# Editing a nanobody against a bacterial RidA family protein

The starting design is a nanobody (VHH) that sits against a helix and neighbouring loops of its target, a bacterial RidA family protein.

Target sequence: MSSSQHPYSLAFEKDGVVYISGATSIDYATHQPVEGDAQAVDAALDEVERRLRSVGLELRHIVKATYFLVDLGLREHANRQFETRFQDPRPARTVVGVAANPYGGKCVIDVIAHR

Starting nanobody: QVQLQESGGGLVQAGGSLRLSCAVSGSDISKYDLDWYRQAPGKQRELVASLFRGGQTYYADSVKGRFTITRDNAKNTVYLQMNSLKPEDTAVYYCHAIRYNPKGPYSRAEYWGQGTQVTVSS

Predicted complex (target, then binder):
Amino acid sequence: MSSSQHPYSLAFEKDGVVYISGATSIDYATHQPVEGDAQAVDAALDEVERRLRSVGLELRHIVKATYFLVDLGLREHANRQFETRFQDPRPARTVVGVAANPYGGKCVIDVIAHR
Amino acid sequence: QVQLQESGGGLVQAGGSLRLSCAVSGSDISKYDLDWYRQAPGKQRELVASLFRGGQTYYADSVKGRFTITRDNAKNTVYLQMNSLKPEDTAVYYCHAIRYNPKGPYSRAEYWGQGTQVTVSS
């Protein structure tokens, strides 16, 4: 049982297109932010992966990812992640700097995936 | 190290049942999200069923209502009960375990079994 009384869907599918809500770089058992830079970028994508798997999809189904970073220096870690976790052709990507993310997370990722 | 070993595959007539087992050694399965995948000749590997740490399940549409994923933490084993089998279910079935540990030195660990053949004859 999750504390998932969100006013929105974590994963929403319509006509074979799946929209994943922004996944924050936190430990979802404690809601504490992940503090390492590379670890935060990894934690956010790992939560995206978990949400995709809940509807039977995998990272390879992602067509667009948006990264919200509290520090654009983290983009280096996002680049390395893209190289190691995705096969060609890699998803389209937007990276943007933000003042803050929920729970003090360094990174939020949302994605659009196709079945 | 962590190892996954499938068993219980074989030849079965259409309409029959099989139970696949995946014994895990080297780690406690309660720490993992657990899956069964299958791969038919000439096809991509596909997700069949998942059992998440919180108890939520997922089933592919092609197996929903016929297959059930369960686990026995005391035996450190995950199962796939396959009922009402069809020739289209013929494939190599793989056990898969994935763990997320965002506070550890590496946030993700993933393991695959060697596979067990299931053949469903008309």
């Amino acid at each position: 049982m999750s504390s998932s009384q969100h006013p929105y869907s974590l994963a929403f599918e319509k006509d074979g297109v799946v929209y994943i809500s922004g996944a924050t770089s936190i430990d979802y058992a404690t809601h504490q932010p992940v503090e390492g830079d590379a670890q935060a970028v990894d934690a956010a994508l790992d939560e995206v992966e978990r949400r995709l798997r809940s509807v039977g999809l995998e990272l390879r189904h992602i067509v667009k990812a948006t990264y919200f970073l509290v520090d654009l220096g983290l983009r280096e870690h996002a680049n390395r992640q893209f190289e190691t976790r995705f096969q060609d052709p890699r998803p389209a990507r937007t990276v943007v700097g933000v003042a803050a993310n929920p729970y003090g997370g360094k990174c939020v990722i949302d994605v659009i995936a196709h079945r | 190290q962590v190892q996954l070993q499938e068993s219980g595959g074989g030849l079965v007539q259409a309409g029959g049942s099989l139970r696949l087992s995946c014994a895990v050694s080297g780690s406690d399965i309660s720490k993992y999200d657990l899956d069964w995948y299958r791969q038919a000749p000439g096809k991509q590997r596909e997700l069949v069923a998942s059992l998440f740490r919180g108890g939520q399940t997922y089933y592919a549409d092609s197996v929903k209502g016929r297959f059930t994923i369960t686990r026995d933490n005391a035996k450190n084993t995950v199962y796939l009960q396959m009922n009402s089998l069809k020739p289209e279910d013929t494939a190599v079935y793989y056990c898969h375990a994935i763990r997320y540990n965002p506070k550890g030195p590496y946030s993700r660990a993933e393991y695959w079994g060697q596979g067990t053949q299931v053949t469903v004859s008309s």

All structures and effects on binding described here are computed, not measured. Numbering is sequential along each chain rather than by an antibody scheme, and residues belong to the nanobody unless marked as the target's.

In CDR1, D33 and D35 form salt bridges with target R53. In CDR2, F52 rests on target R53 and S54, and Y58 on target V55 and G56, with framework L47 also meeting target G56. In CDR3, Y100 and R108 engage target D46 and E49, S107 hydrogen-bonds to target D46, and P102 touches target D27. Each candidate is made from, and compared with, the incumbent, the best design so far.

## F52Q/R108E

What happens when a CDR2 ring becomes an amide and a CDR3 charge is reversed?

Prediction: The candidate ranks far worse and has no reliable binding pose. F52 normally covers target R53 and S54, while R108 forms salt bridges with target D46 and E49. Glutamate would probably repel those acids, though either edit could drive the loss.

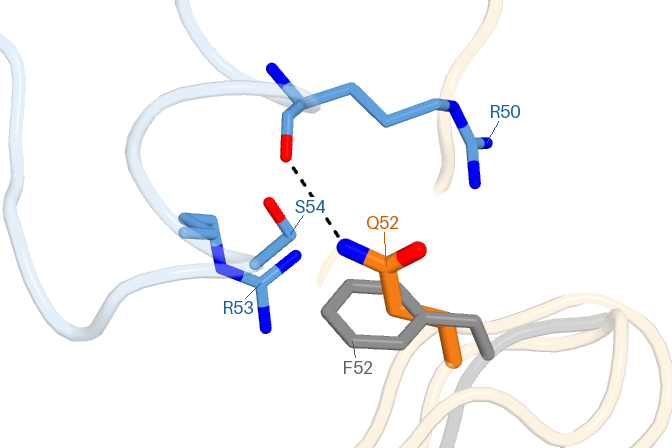
F52Q beside target R50, R53 and S54, with the old side chain gray, the new one orange and target residues blue. In every panel, a dashed line is a polar contact in that particular model; the text follows the consensus of the predictions, so the two can differ.

## S50G/Y58F

How does the design respond to two fewer hydroxyls in CDR2?

Prediction: It ranks worse, and its placement becomes uncertain. In the incumbent, S50 only grazes target R53, and Y58 lies against target V55 and G56. Phenylalanine could plausibly do the same, so these contacts do not explain the drop.

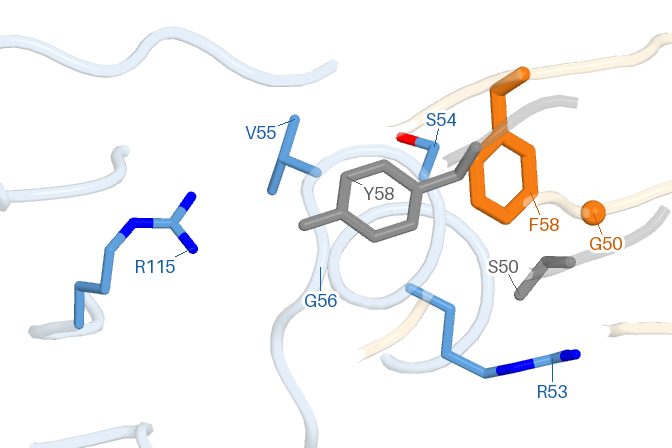
S50G/Y58F with target R53, S54, V55, G56 and R115.

## D33W/Y100H

What if tryptophan enters CDR1 and histidine enters CDR3?

Prediction: This pair ranks worse, with no dependable pose. Tryptophan cannot reproduce the salt bridge from D33 to target R53, and the shorter histidine may not reach target E49, the hydrogen-bond partner of Y100.

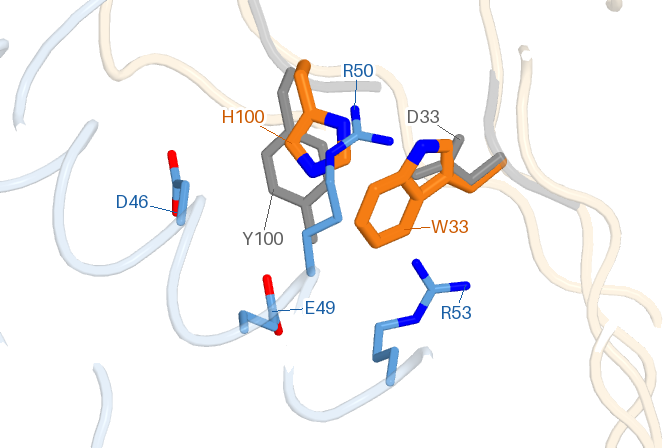
D33W/Y100H laid onto the incumbent's pose, near target D46, E49, R50 and R53.

## D35I/Y100W

How do two more hydrophobic side chains fare?

Prediction: Together they rank worse, leaving the binding mode unresolved. Isoleucine removes a charge that pairs with target R53. Tryptophan keeps position 100 aromatic but lacks tyrosine's hydroxyl, the likely donor to target E49.

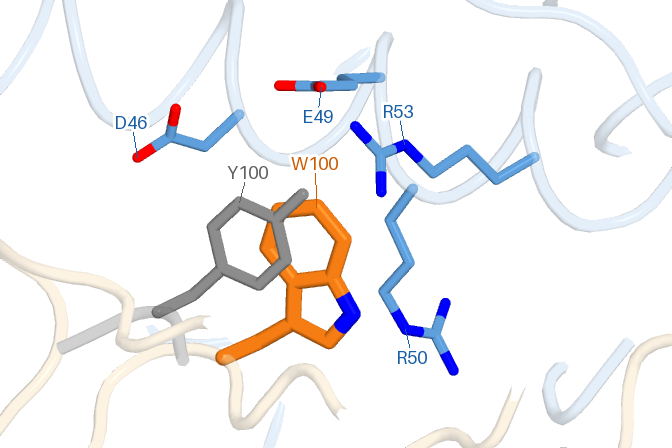
Y100W with target D46, E49, R50 and R53.

## Y100W

What does tryptophan at position 100 do alone?

Prediction: The single edit ranks far worse and cannot be placed with confidence. Tyrosine fits against target D46 while bonding to target E49, a geometry the larger indole may not match. The contacts leave unexplained why the drop is milder alongside D35I.

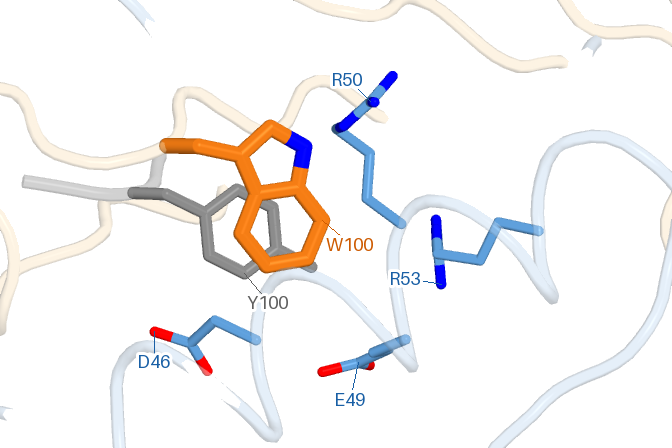
Y100W near target D46, E49, R50 and R53.

## G54S

Does adding a small polar side chain to CDR2 matter?

Prediction: The candidate ranks about the same, and the edit is not kept. Neither glycine nor serine contacts the target consistently here. Elsewhere, Y37 gains a hydrogen bond to target R53 without evident benefit.

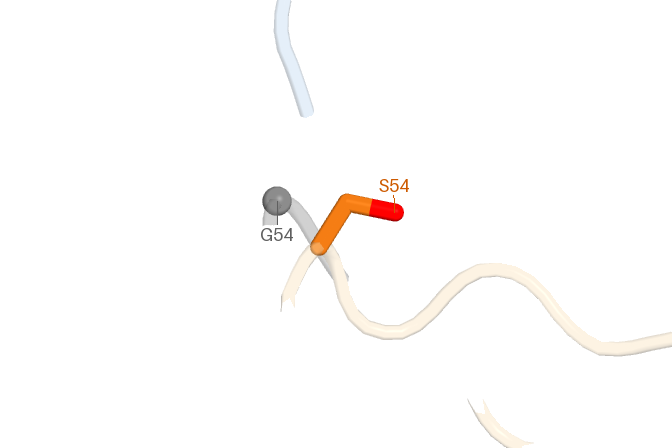
G54S, with no target residue near enough to draw.

## R53N/R108T

What follows when two nanobody arginines become neutral?

Prediction: The result ranks far worse and lacks a trustworthy pose. The nanobody's R53 has no lasting target contact, whereas R108 pairs with target D46 and E49. Losing those salt bridges is the likelier cause, although the pair does not isolate it.

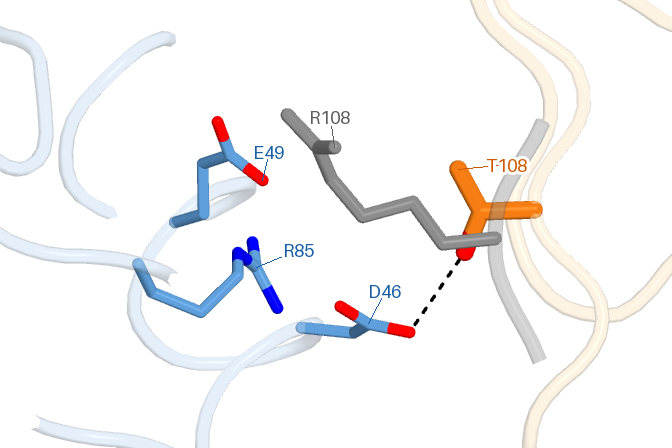
R108T with target D46, E49 and R85.

## I98S/Y100K

How do serine and lysine suit CDR3?

Prediction: They rank far worse, and no clear pose emerges. I98 only brushes target E49 and R53, though it might support the loop. Lysine could in principle pair with target D46 or E49, but it gives up the ring that Y100 sets against this helix.

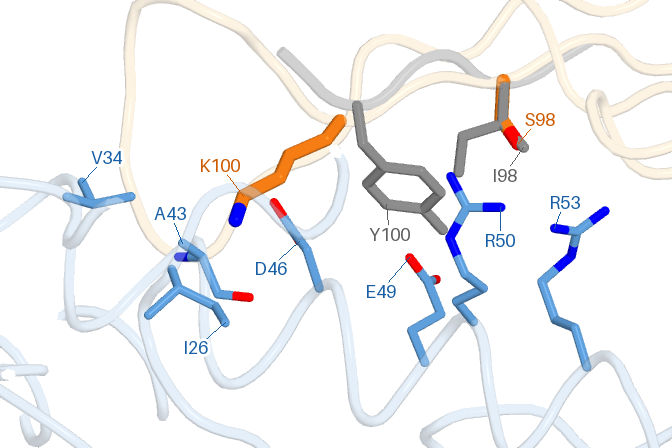
I98S/Y100K overlaid on the incumbent's pose, with target residues including D46, E49, R50 and R53.

## Y58Q/Y100K

What if the same lysine comes with glutamine at position 58?

Prediction: This combination ranks worse, again without a settled pose. It removes one ring from target V55 and G56 and another from target D46. Flexible polar chains may replace those flat surfaces poorly.

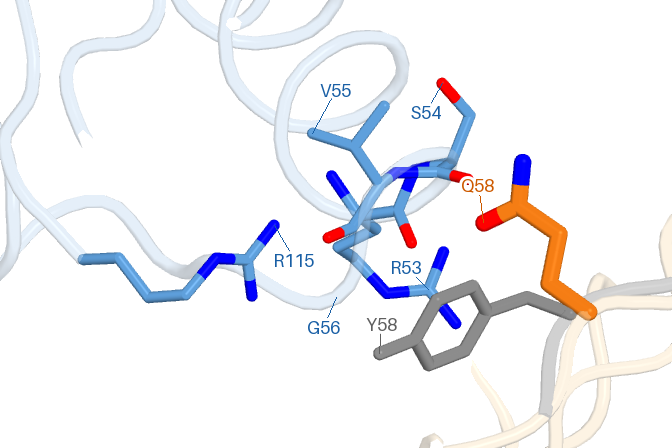
Y58Q laid onto the incumbent's pose, beside target R53, S54, V55, G56 and R115.

## R108F

What comes of exchanging this arginine for an aromatic ring?

Prediction: The exchange ranks far worse, and the nanobody's position is uncertain. Phenylalanine removes a like charge near target R85 but cannot form salt bridges with target D46 and E49. Those attractions appear to outweigh any repulsion.

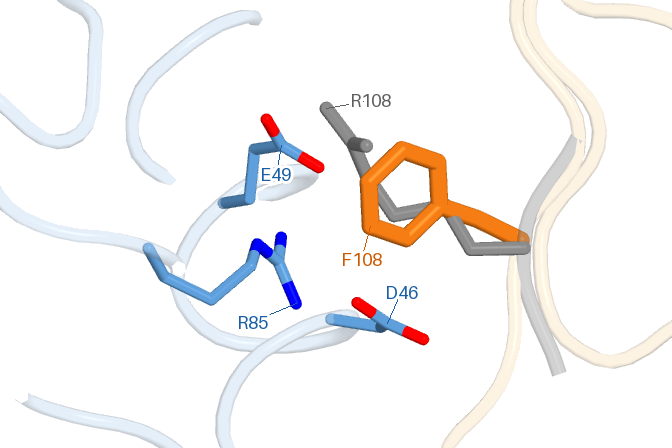
R108F overlaid on the incumbent's pose, with target D46, E49 and R85.

## Y100R

How does arginine fare at position 100, facing two target acids?

Prediction: It ranks far worse, with no convincing pose. Y100 contacts target D46 and E49, yet a complementary charge does not substitute for it. Tyrosine's shape may matter more, and nearby target R50 and R53 could repel a cation.

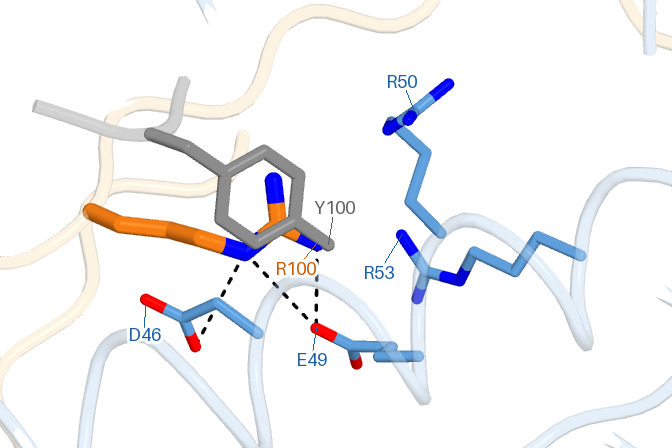
Y100R among target D46, E49, R50 and R53.

## R53T/P102F

What is the effect of threonine in CDR2 with phenylalanine in CDR3?

Prediction: The candidate ranks far better and replaces the starting design as incumbent. Where P102 meets only target D27, F102 spreads over target I26, D27 and V34, plausibly burying hydrophobic surface. T53 hydrogen-bonds to target R50, whereas the arginine it replaces has no steady partner.

L47 also gains contact with target R53, and F52 with target R50, while Y100 loses its bond to target E49. Both edits carry forward, and neither can take sole credit.

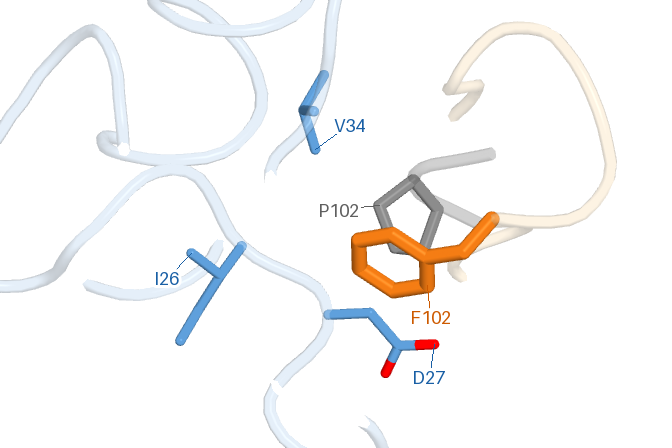
P102F with target I26, D27 and V34, the old nanobody laid onto the new pose.

## S50Y/R108E

How does the new incumbent take a bulkier residue 50 and an acidic residue 108?

Prediction: The edited design ranks far worse and has no reliable placement. Glutamate would face target D46 and E49, the salt-bridge partners of R108, probably repelling them. Tyrosine may also crowd the spot where S50 skims target R53.

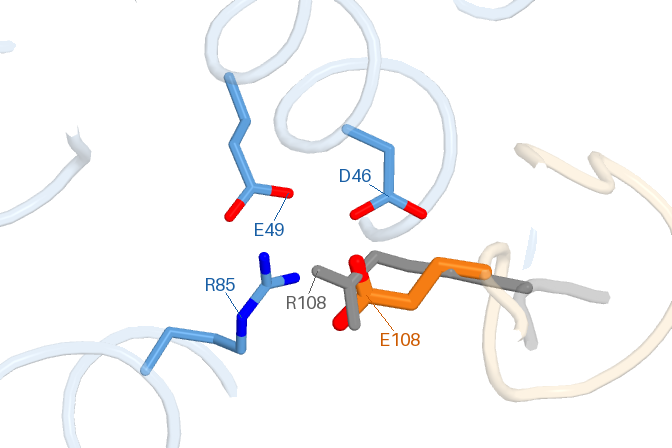
R108E laid onto the incumbent's pose, near target D46, E49 and R85.

## D33Q/Y106M

What happens with an amide at position 33 and methionine at 106?

Prediction: This candidate ranks far worse, its pose unresolved. In the incumbent, D33 forms salt bridges with target R50 and R53. Y106 lies across target V34, Q39, D42, A43 and D46, hydrogen-bonding to the last. The edits remove charge, ring and hydroxyl together, and any could matter.

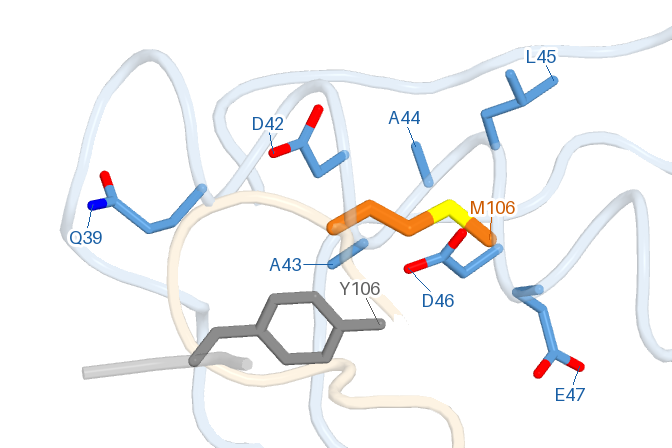
Y106M overlaid on the incumbent's pose, with target residues including Q39, D42, A43 and D46.

## F52D/Q56Y

What if CDR2 trades one ring for an acid and gains another ring nearby?

Prediction: The trade ranks far worse. F52 covers target R50, R53 and S54, but D52 makes no consistent contact despite its complementary charge, suggesting that this site prefers a broad surface. Q56 grazes target S54, and Y56 merely grazes target M1. The bond from T53 to target R50 disappears, and new contacts of Y37 with target E58 and Q44 with target R60 do not compensate.

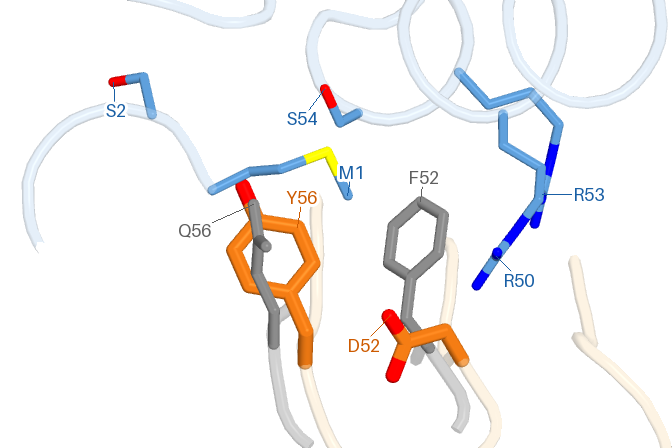
F52D/Q56Y with target M1, S2, R50, R53 and S54.

## Q56L/F102I

How do branched aliphatic side chains suit these positions?

Prediction: They rank far worse. I102 fails to hold the contacts F102 makes with target I26, D27 and V34, while L56 loses only a faint touch on target S54. This suggests, without isolating it, that position 102 needs reach as well as hydrophobicity. The drop comes even though Q44 settles against target R60 and Y100 regains its bond to target E49.

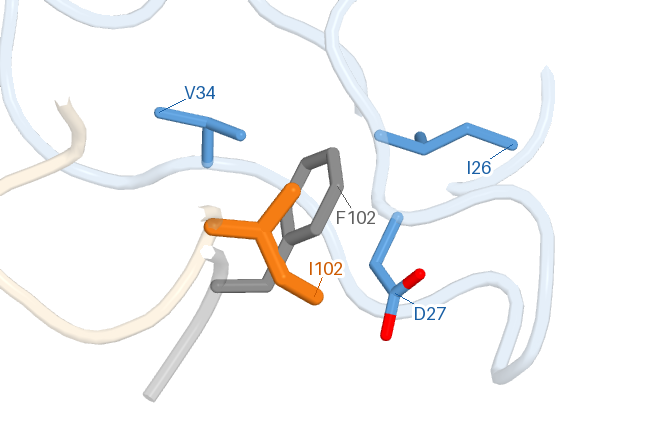
F102I beside target I26, D27 and V34.

## Q56H/Y58E

What do histidine and glutamate bring to CDR2?

Prediction: The pair ranks far worse. H56 turns a faint contact into a hydrogen bond with the backbone of target S54, and the nanobody's E58 retains target S54 and V55 but loses target G56. Y37 bonds to target E58, and Y100 to target E49. However, D33 loses its salt bridges with target R50 and R53, and Q44 its hydrogen bond to target R60, probably outweighing the gains.

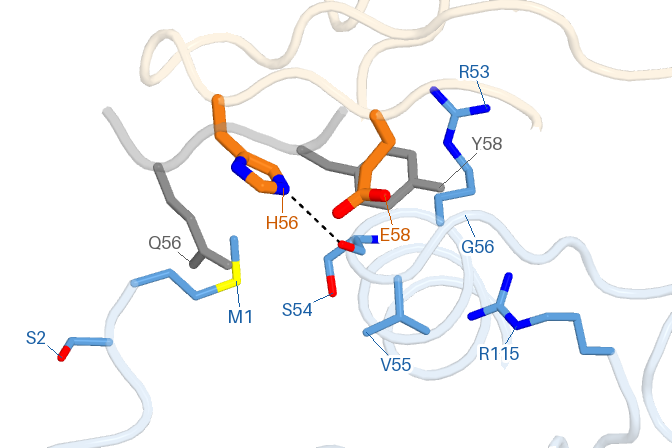
Q56H/Y58E with target residues including R53, S54, V55 and G56.

## Y58G

What happens when position 58 has no side chain?

Prediction: The candidate ranks better and becomes the incumbent. Y58 rests on target S54, V55 and G56, whereas G58 only skims target R53 and S54. L47 now lies against target E58 and forms a backbone hydrogen bond with it, and Q44 rests on target R60. Removing the ring may let the framework approach more closely, offsetting the loss of the T53 bond to target R50 and the R108 salt bridge to target E49.

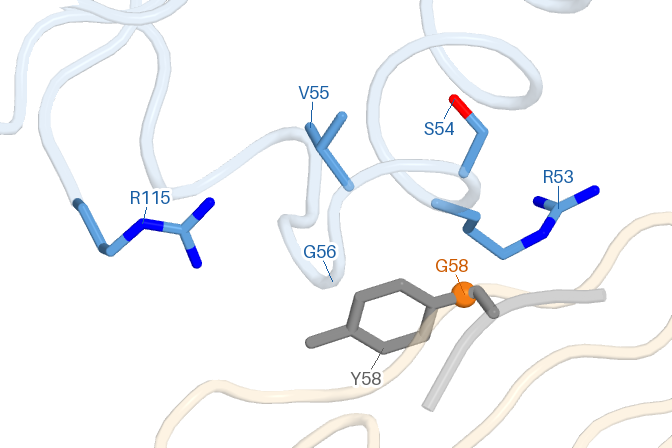
Y58G with target R53, S54, V55, G56 and R115.

## R53T/Y58G/P102F

The best design overall carries these three edits and ranks far better than the start, with a confidently predicted interface.

Final nanobody: QVQLQESGGGLVQAGGSLRLSCAVSGSDISKYDLDWYRQAPGKQRELVASLFTGGQTGYADSVKGRFTITRDNAKNTVYLQMNSLKPEDTAVYYCHAIRYNFKGPYSRAEYWGQGTQVTVSS

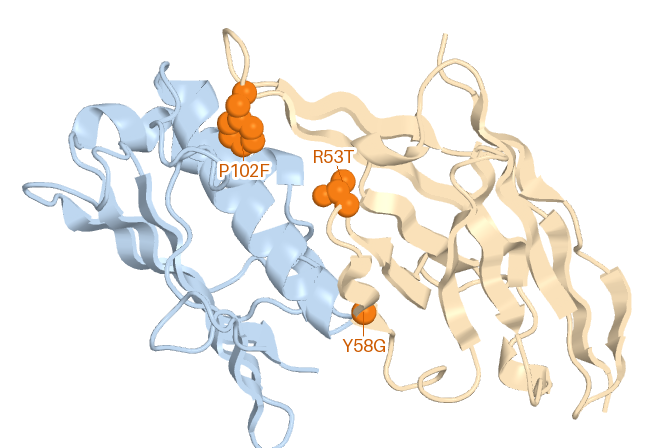
The whole final complex, with the target pale blue, the nanobody pale orange and the side chains that differ from the start as orange spheres.

## What this target wants from a binder

The predictions favor matched charges and aromatic surfaces along the target helix. Acidic D33 pairs with target R50 and R53, D35 with target R53, and basic R108 with target D46. F52 covers target R50, R53 and S54. Y100 ends up against target D46 and R50, hydrogen-bonded to target R53, while Y106 spans the adjoining surface and bonds to target D46. Single edits support keeping Y100 and R108; evidence for the others comes from paired edits.

At the edges, the predictions favor phenylalanine at 102 to reach target I26 and V34, introduced together with threonine at 53. They also favor glycine at 58, with framework Q44 and L47 meeting target R60 and E58, and D61 forming a salt bridge with target R115.

They disfavor neutralizing or reversing the paired charges, replacing the rings at 52 and 100 with charged side chains, and shrinking residue 102. New hydrogen bonds or peripheral contacts are not expected to improve binding when central contacts are lost in exchange.